Interviewer: The target is the Stage 0 sporulation protein A homolog from Ammonifex, possibly just one domain of it.

Target sequence: MSYVLVIDDEPLVRLVVREALSASGWRVAEAAGGEEAWELISQERPDLVLLDLRCSGGEELLARLRGKVPVVVMTGDEEAAQGLGVEVLLKPFDLDKLRKLVRSKLSGI

Starting nanobody, numbered sequentially: QVQLVESGGGLVQAGGSLRLSCAASGFTVSGIVLAWYRQAPGKEREWVAAITSSGGDTKYADSVKGRFTISRDNAKNTVYLQMNSLKPEDTAVYYCYVYWKRGYWGQGTQVTVSA

Predicted starting complex, target first:
């Protein structure tokens, strides 16, 4: 079963993401920041990470995960996300687009 | 066109109750995530409560747990926030927020709780 980790310091964002993705049968874990996230990742590597860079330790975590685990950055600041070389989901995001994006990343196809 | 209109705010003494309403148009409230936020003077907007798309699961900020209840009425296309045991620190503009394909905000309703 595919495993997605969502990392965001805002509880509503985590709820919306978990609600949208759990209906597809994927396992979803949550973290509020990079330190908590790293602990979870060290215990079991997720198949995909959804990461808000503004959470504590988010930019460091992105650097650590690059090339090892697929990452989608969630942000309300499109300009701050330019040049990152990763896929970006702009907040507030479209739930249908979120599901399609995650399915694409998890399938690898 | 998606629109959210909050109402039910006002002045209330500490310990009192208010029920906020958020009337929605341009979409149906059933089957979506709905939330309330608030913004006190000089502070950032903060999350207060949310209700899941299924309508059975609710979540609350720690500061309001046990005092506030979020609900929806599908027949009236309306979201509610029942606020009991109000405290002066609950004074804020309260905003309805809905996630329908994307996020939408209402214009807000003022709640003032006097000592």
């Amino acid at each position: 079963m595919s495993y997605v980790l969502v990392i965001d310091d805002e509880p509503l964002v985590r709820l919306v993401v978990r609600e949208a993705l759990s209906a597809s049968g994927w396992r979803v874990a949550e973290a509020a920041g990079g330190e908590e996230a790293w602990e979870l990742i060290s215990q079991e590597r997720p198949d995909l990470v959804l990461l808000d860079l503004r959470c504590s330790g988010g930019e460091e975590l992105l650097a650590r995960l690059r090339g090892k685990v697929p990452v989608v950055v969630m942000t309300g600041d499109e300009e701050a996300a330019q040049g990152l070389g990763v896929e970006v989901l702009l907040k507030p995001f479209d739930l249908d687009k979120l599901r399609k994006l995650v399915r694409s990343k998890l399938s690898g196809i | 066109q998606v629109q959210l209109v909050e109402s039910g705010g006002g002045l209330v003494q500490a310990g009192g109750s208010l029920r906020l309403s958020c009337a929605a148009s341009g979409f149906t409230v059933s089957g979506i995530v709905l939330a309330w936020y608030r913004q006190a003077p000089g502070k950032e907007r903060e999350w207060v409560a949310a209700i899941t798309s299924s309508g059975g699961d609710t979540k609350y900020a720690d500061s309001v747990k046990g005092r506030f209840t979020i609900s929806r009425d599908n027949a009236k296309n309306t979201v509610y926030l029942q606020m009991n045991s109000l405290k002066p620190e609950d004074t804020a503009v309260y905003y309805c927020y809905v996630y329908w394909k994307r996020g939408y905000w209402g214009q807000g309703t003022q709640v003032t709780v006097s000592a």

Designer: All structures and outcomes here are model predictions, so experiments might show something different.

Interviewer: The first trial is T52R/Y99F, in the binder's CDR2 and CDR3. The starting design has no reliable pose, so neither old residue has known contacts. Is the interaction likely to be reinforced?

Designer: No, likely undermined. Adding a positive charge and removing a hydroxyl leaves the binder without a convincing placement.

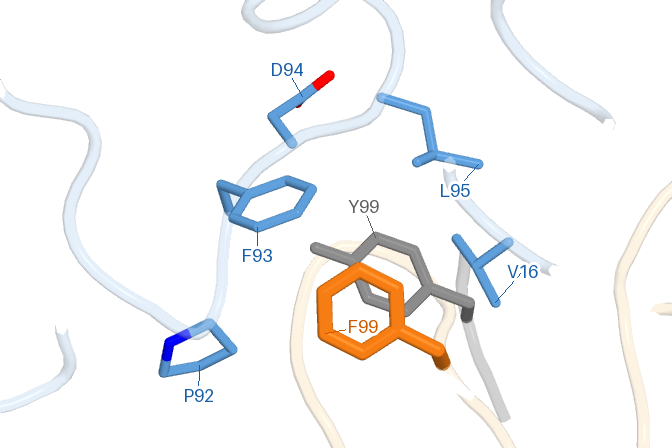
Y99F near target V16, F93 and L95, with the old side chain gray, the new one orange and target residues blue. The close-ups each come from a single predicted structure, whose polar contacts are dashed; the text follows the consensus of the predictions, so the two can differ.

Interviewer: Back on the starting design, A35L/S53Y enlarges small residues in CDR1 and CDR2. Gain or loss for predicted binding?

Designer: Seemingly a loss. The pose stays uncertain, so no contact explains it.

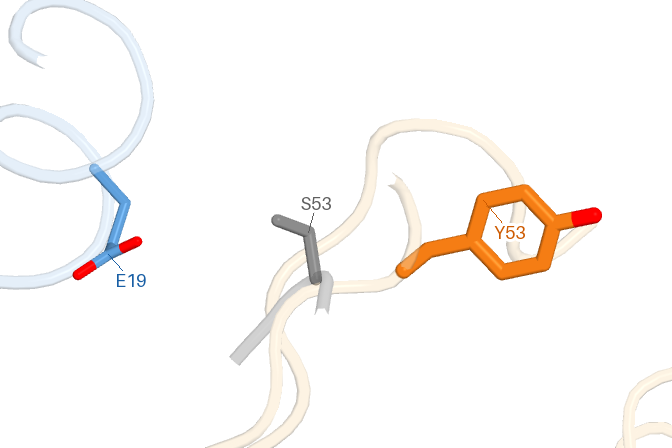
S53Y beside target E19.

Interviewer: V33Y/A35P replaces two small hydrophobic residues in CDR1. Is the predicted effect on affinity positive, negative or null?

Designer: Negative, again without a dependable pose. Proline might disturb the local backbone, but that is conjecture.

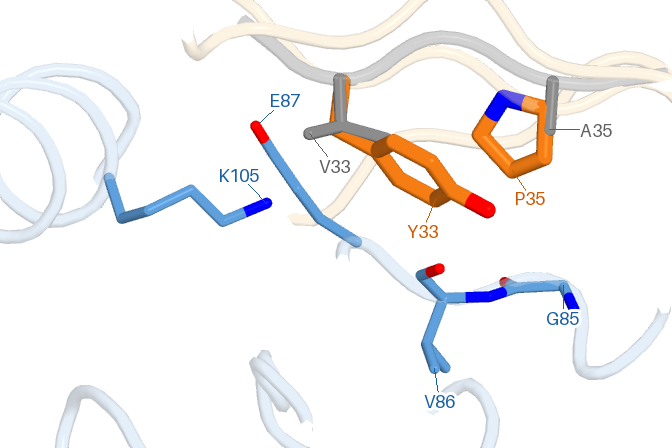
V33Y/A35P with target G85, V86, E87 and K105, the old binder overlaid on the new pose.

Interviewer: V33I/S53R lengthens that CDR1 valine and puts a charge in CDR2. Beneficial, detrimental or neutral?

Designer: Detrimental, by prediction. Neither new side chain has a partner I can trust.

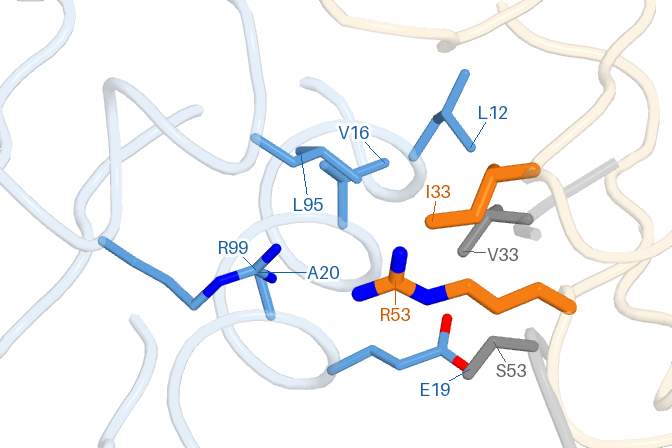
V33I/S53R with target L12, V16, E19 and A20.

Interviewer: K101Y/R102L exchanges two positive CDR3 residues for greasier ones. Is that likely to reinforce the interaction?

Designer: No, it likely undermines it. The extra hydrophobic surface produces no clear docking position.

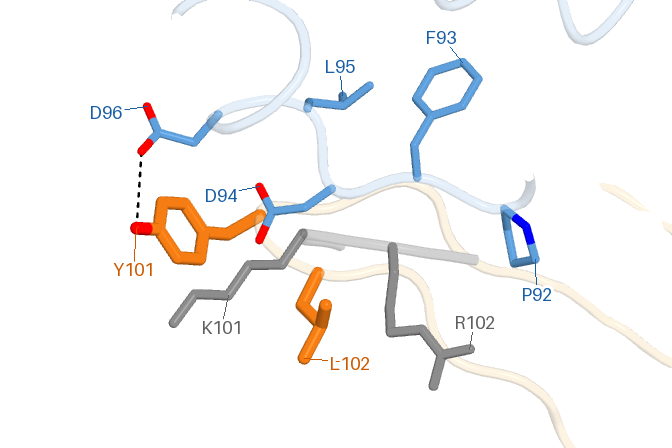
K101Y/R102L beside target residues P92 through D96.

Interviewer: Y99I/G103T puts beta-branched residues in place of a CDR3 tyrosine and glycine. Gain or loss?

Designer: A predicted loss, with the placement still too doubtful to say why.

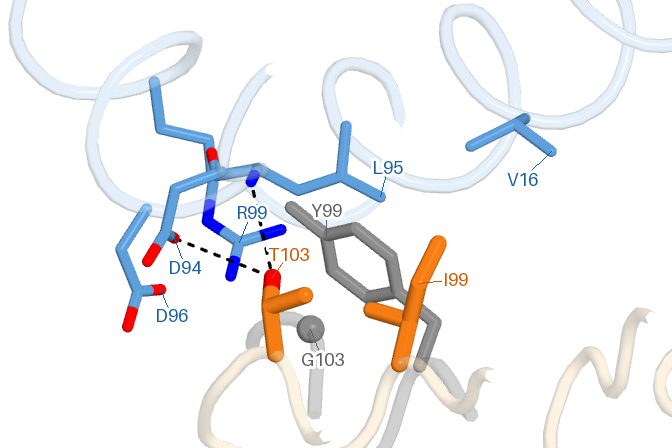
Y99I/G103T with target V16, D94, L95 and D96, the old binder overlaid on the new pose.

Interviewer: K59S/Y99L removes a CDR2 charge and makes binder position 99 aliphatic. Positive, negative or null for affinity?

Designer: Negative in the model, with no settled interface to interpret. The starting sequence remains the best design so far.

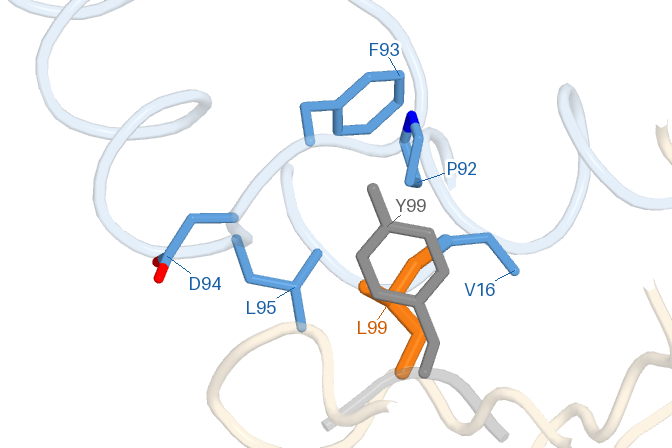
Y99L near target V16, F93 and L95.

Interviewer: D57E/K101N lengthens a CDR2 acid and neutralizes a CDR3 lysine, neither with established contacts. Which label fits?

Designer: Beneficial, the model predicts, and both substitutions carry forward. A credible pose appears, with binder E57 forming a salt bridge to target R18 and binder N101 grazing target F93 and D94. Glutamate's extra reach may help, though the pair shares the credit.

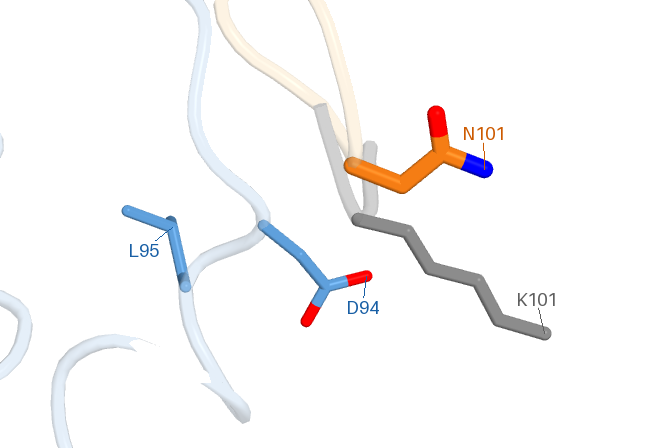
K101N beside target D94 and L95.

Interviewer: Building on that comes T52V/G55S in CDR2. Binder T52 rests against target L15 and E19, while G55 has no lasting contact. Is the interaction likely to be reinforced?

Designer: Yes, likely reinforced by a large margin, making this the best design so far. Binder V52 packs against target E19, S55 finds no consistent partner, and N101 gains a backbone-to-backbone hydrogen bond with target L95.

There are apparent costs. Binder S53 loses its hydrogen bonds to target E19, binder A35 leaves target L12, and binder E57 now sits near the like charge of target E19. The new backbone bond may help, but the contacts don't fully explain so large a gain.

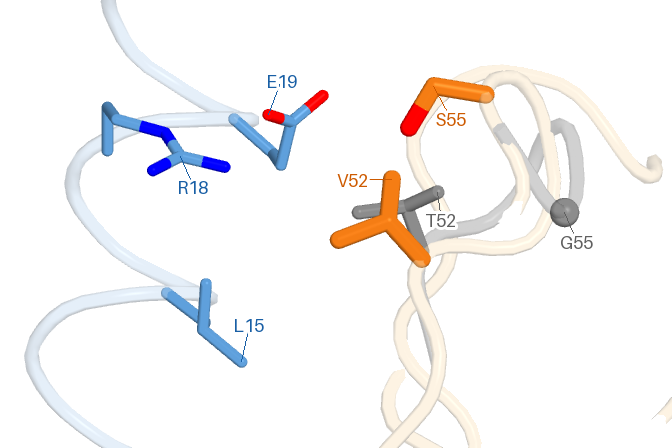
T52V/G55S with target L15, R18 and E19.

Interviewer: V52T/Y99G restores the threonine and deletes a CDR3 side chain. Binder V52 contacts target E19. Binder Y99 lies against target V16 and L95 and hydrogen-bonds to the target's F93 backbone. Gain or loss?

Designer: A large predicted loss, and the pose becomes unreliable. Threonine was compatible with a credible pose earlier, so I suspect the glycine, which offers neither tyrosine's packing surface nor its hydroxyl.

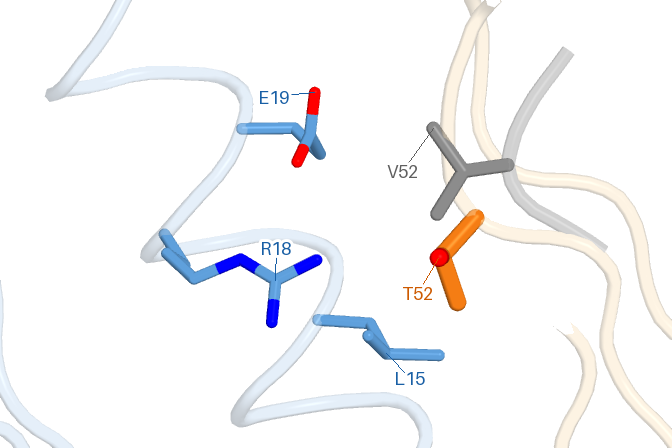
V52T with target L15, R18 and E19, the variant overlaid on the earlier pose.

Interviewer: Returning to the best design so far, take Y97R/R102S in CDR3. Binder Y97 packs against target L12, and binder R102 leans on target D94 in a salt bridge. Positive, negative or null?

Designer: Strongly negative for predicted affinity. Binder R97 makes no stable contact, and S102 only brushes target D94. Binder Y99 shifts toward target L12, losing target L95 and its bond to target F93. Giving up both a hydrophobic contact and a charge pair probably outweighs the packing gained elsewhere.

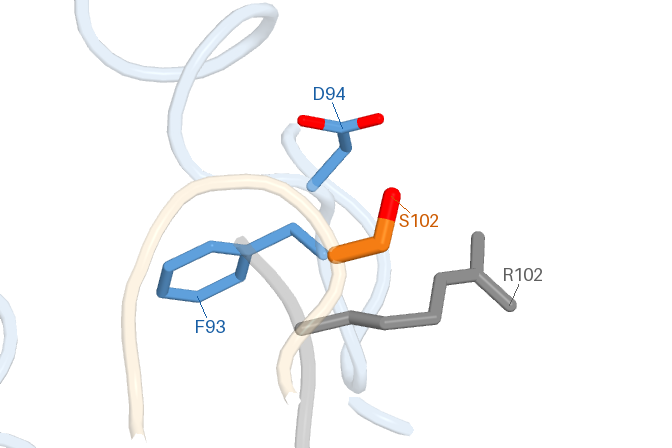
R102S beside target F93 and D94.

Interviewer: Now N101Y/R102N, from the same parent. Binder N101 hydrogen-bonds to the backbone of target L95 and D96, and R102 pairs with target D94. Which label?

Designer: Predicted to be highly detrimental. Binder Y101 packs on target D96 and bonds to it backbone to backbone, but the bonds to target L95 disappear. Binder N102 cannot form the salt bridge. Binder Y97 also leaves target L12, and Y99 loses its bond to target F93, suggesting that CDR3 sits less snugly.

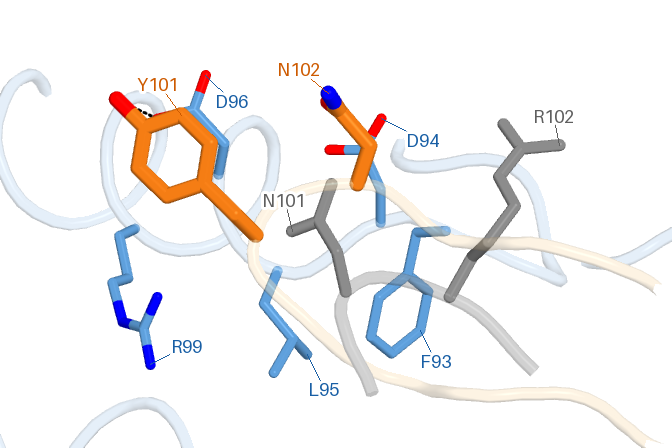
N101Y/R102N with target residues F93 through D96.

Interviewer: N101F/R102Y replaces the same backbone-bonding asparagine and salt-bridging arginine with aromatics. Is the interaction likely to be reinforced?

Designer: No, likely undermined. Binder F101 behaves like the tyrosine did, and Y102 packs against target D94 without a charge to pair with it. Despite some new packing, the contacts with target L12 and the F93 backbone slip again, and binder V33 leaves target L15. Rings seem poor substitutes for these polar interactions.

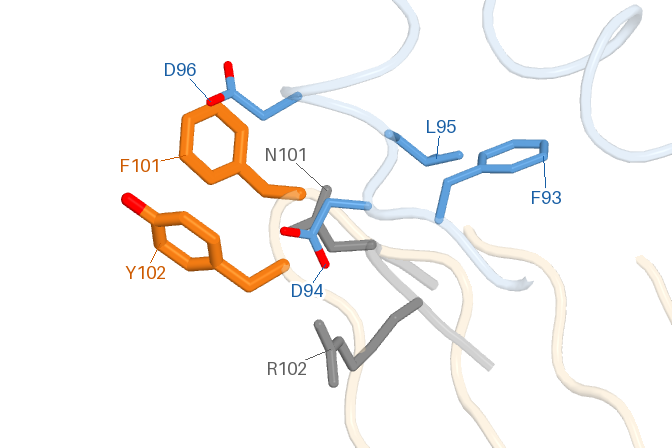
N101F/R102Y with target residues F93 through D96.

Interviewer: G31M/R102K changes a CDR1 glycine with no regular target contact and swaps the arginine on target D94 for lysine. Gain or loss?

Designer: Seemingly a large loss. Neither new residue holds a contact, although lysine keeps the charge. Arginine's broad guanidinium group may grip the aspartate better, but replacing glycine could also have strained CDR1.

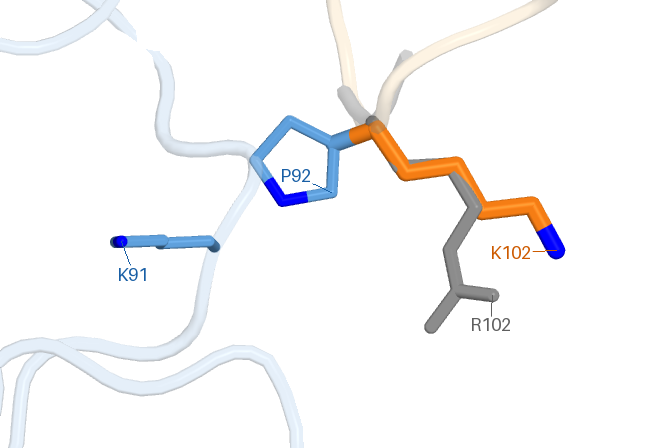
G31M/R102K with target K91 and P92, the old binder overlaid on the new pose.

Interviewer: S54R/W100A alters CDR2 and CDR3. Binder S54 just grazes target E19, and binder W100 just grazes target L95. Positive, negative or null?

Designer: Positive for predicted affinity, so both join the best design so far. Binder R54 forms a salt bridge with target E19, and binder I32 now packs against that glutamate too. Binder A100 still skims target L95, suggesting the tryptophan added little there. The new charge pair is a plausible cause, though it isn't tested alone.

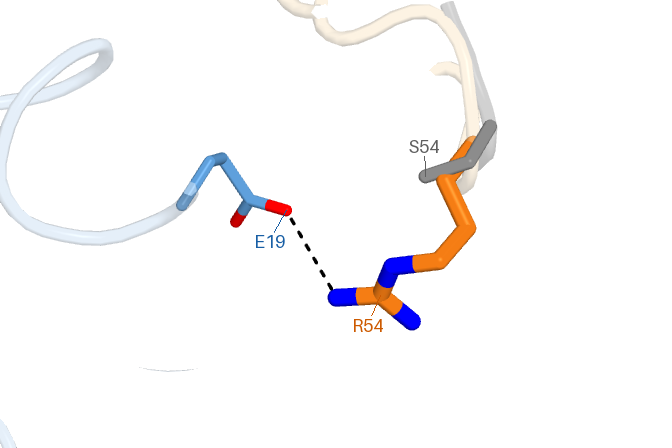
S54R beside target E19.

Interviewer: On that design comes Y99L/N101D. Binder Y99 contacts target V16, L95 and the F93 backbone. Binder N101 bonds to the backbone of target L95 and D96 and packs on D96. Beneficial, detrimental or neutral?

Designer: Detrimental, by prediction, and the pose moves. Binder L99 lies against target A20, L95, D96 and R99, while binder D101 only skims target D96 and R99. Their predecessors' hydrogen bonds are gone. Leucine has no hydroxyl, and aspartate may be repelled by the target's nearby acids.

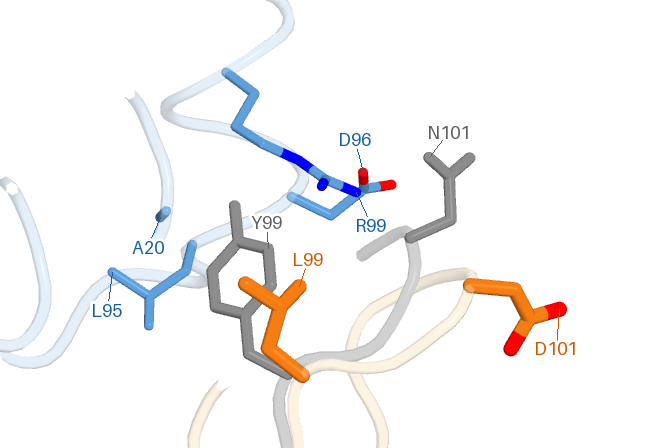
Y99L/N101D with target A20, L95, D96 and R99, the old binder overlaid on the new pose.

Interviewer: Which design is best overall?

Designer: The one carrying T52V/S54R/G55S/D57E/W100A/K101N. Its predicted binding is far better than the start's, and its interface is modelled with confidence.

Final sequence: QVQLVESGGGLVQAGGSLRLSCAASGFTVSGIVLAWYRQAPGKEREWVAAIVSRSGETKYADSVKGRFTISRDNAKNTVYLQMNSLKPEDTAVYYCYVYANRGYWGQGTQVTVSA

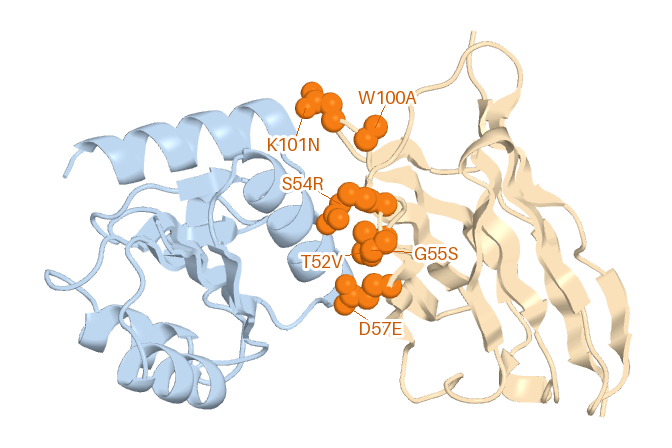
The whole final complex, with the target pale blue, the binder pale orange and side chains that differ from the start as orange spheres.

Interviewer: What does this target want from a binder?

Designer: The predictions favor hydrophobic cover for its helical surface, with matched charges alongside. Binder I32, V33 and V52, helped by K59, cover target L15, V16, E19, A20 and L95. Binder Y37 and Y97 meet target L12, and binder W47 meets target P11. In CDR2, they favor arginine at 54 for target E19 and glutamate at 57 for target R18.

In CDR3, they favor tyrosine at 99 for packing and a bond to the target's F93 backbone, a small neutral amide at 101 for the target's L95 and D96 backbone, and arginine at 102 for target D94. Alanine appears sufficient at 100.

Since the substitutions come in pairs, each individual preference is an inference. With that caution, the predictions argue against removing the binder's tyrosines at 97 and 99, putting a ring or an acid at 101, or replacing R102, even with lysine.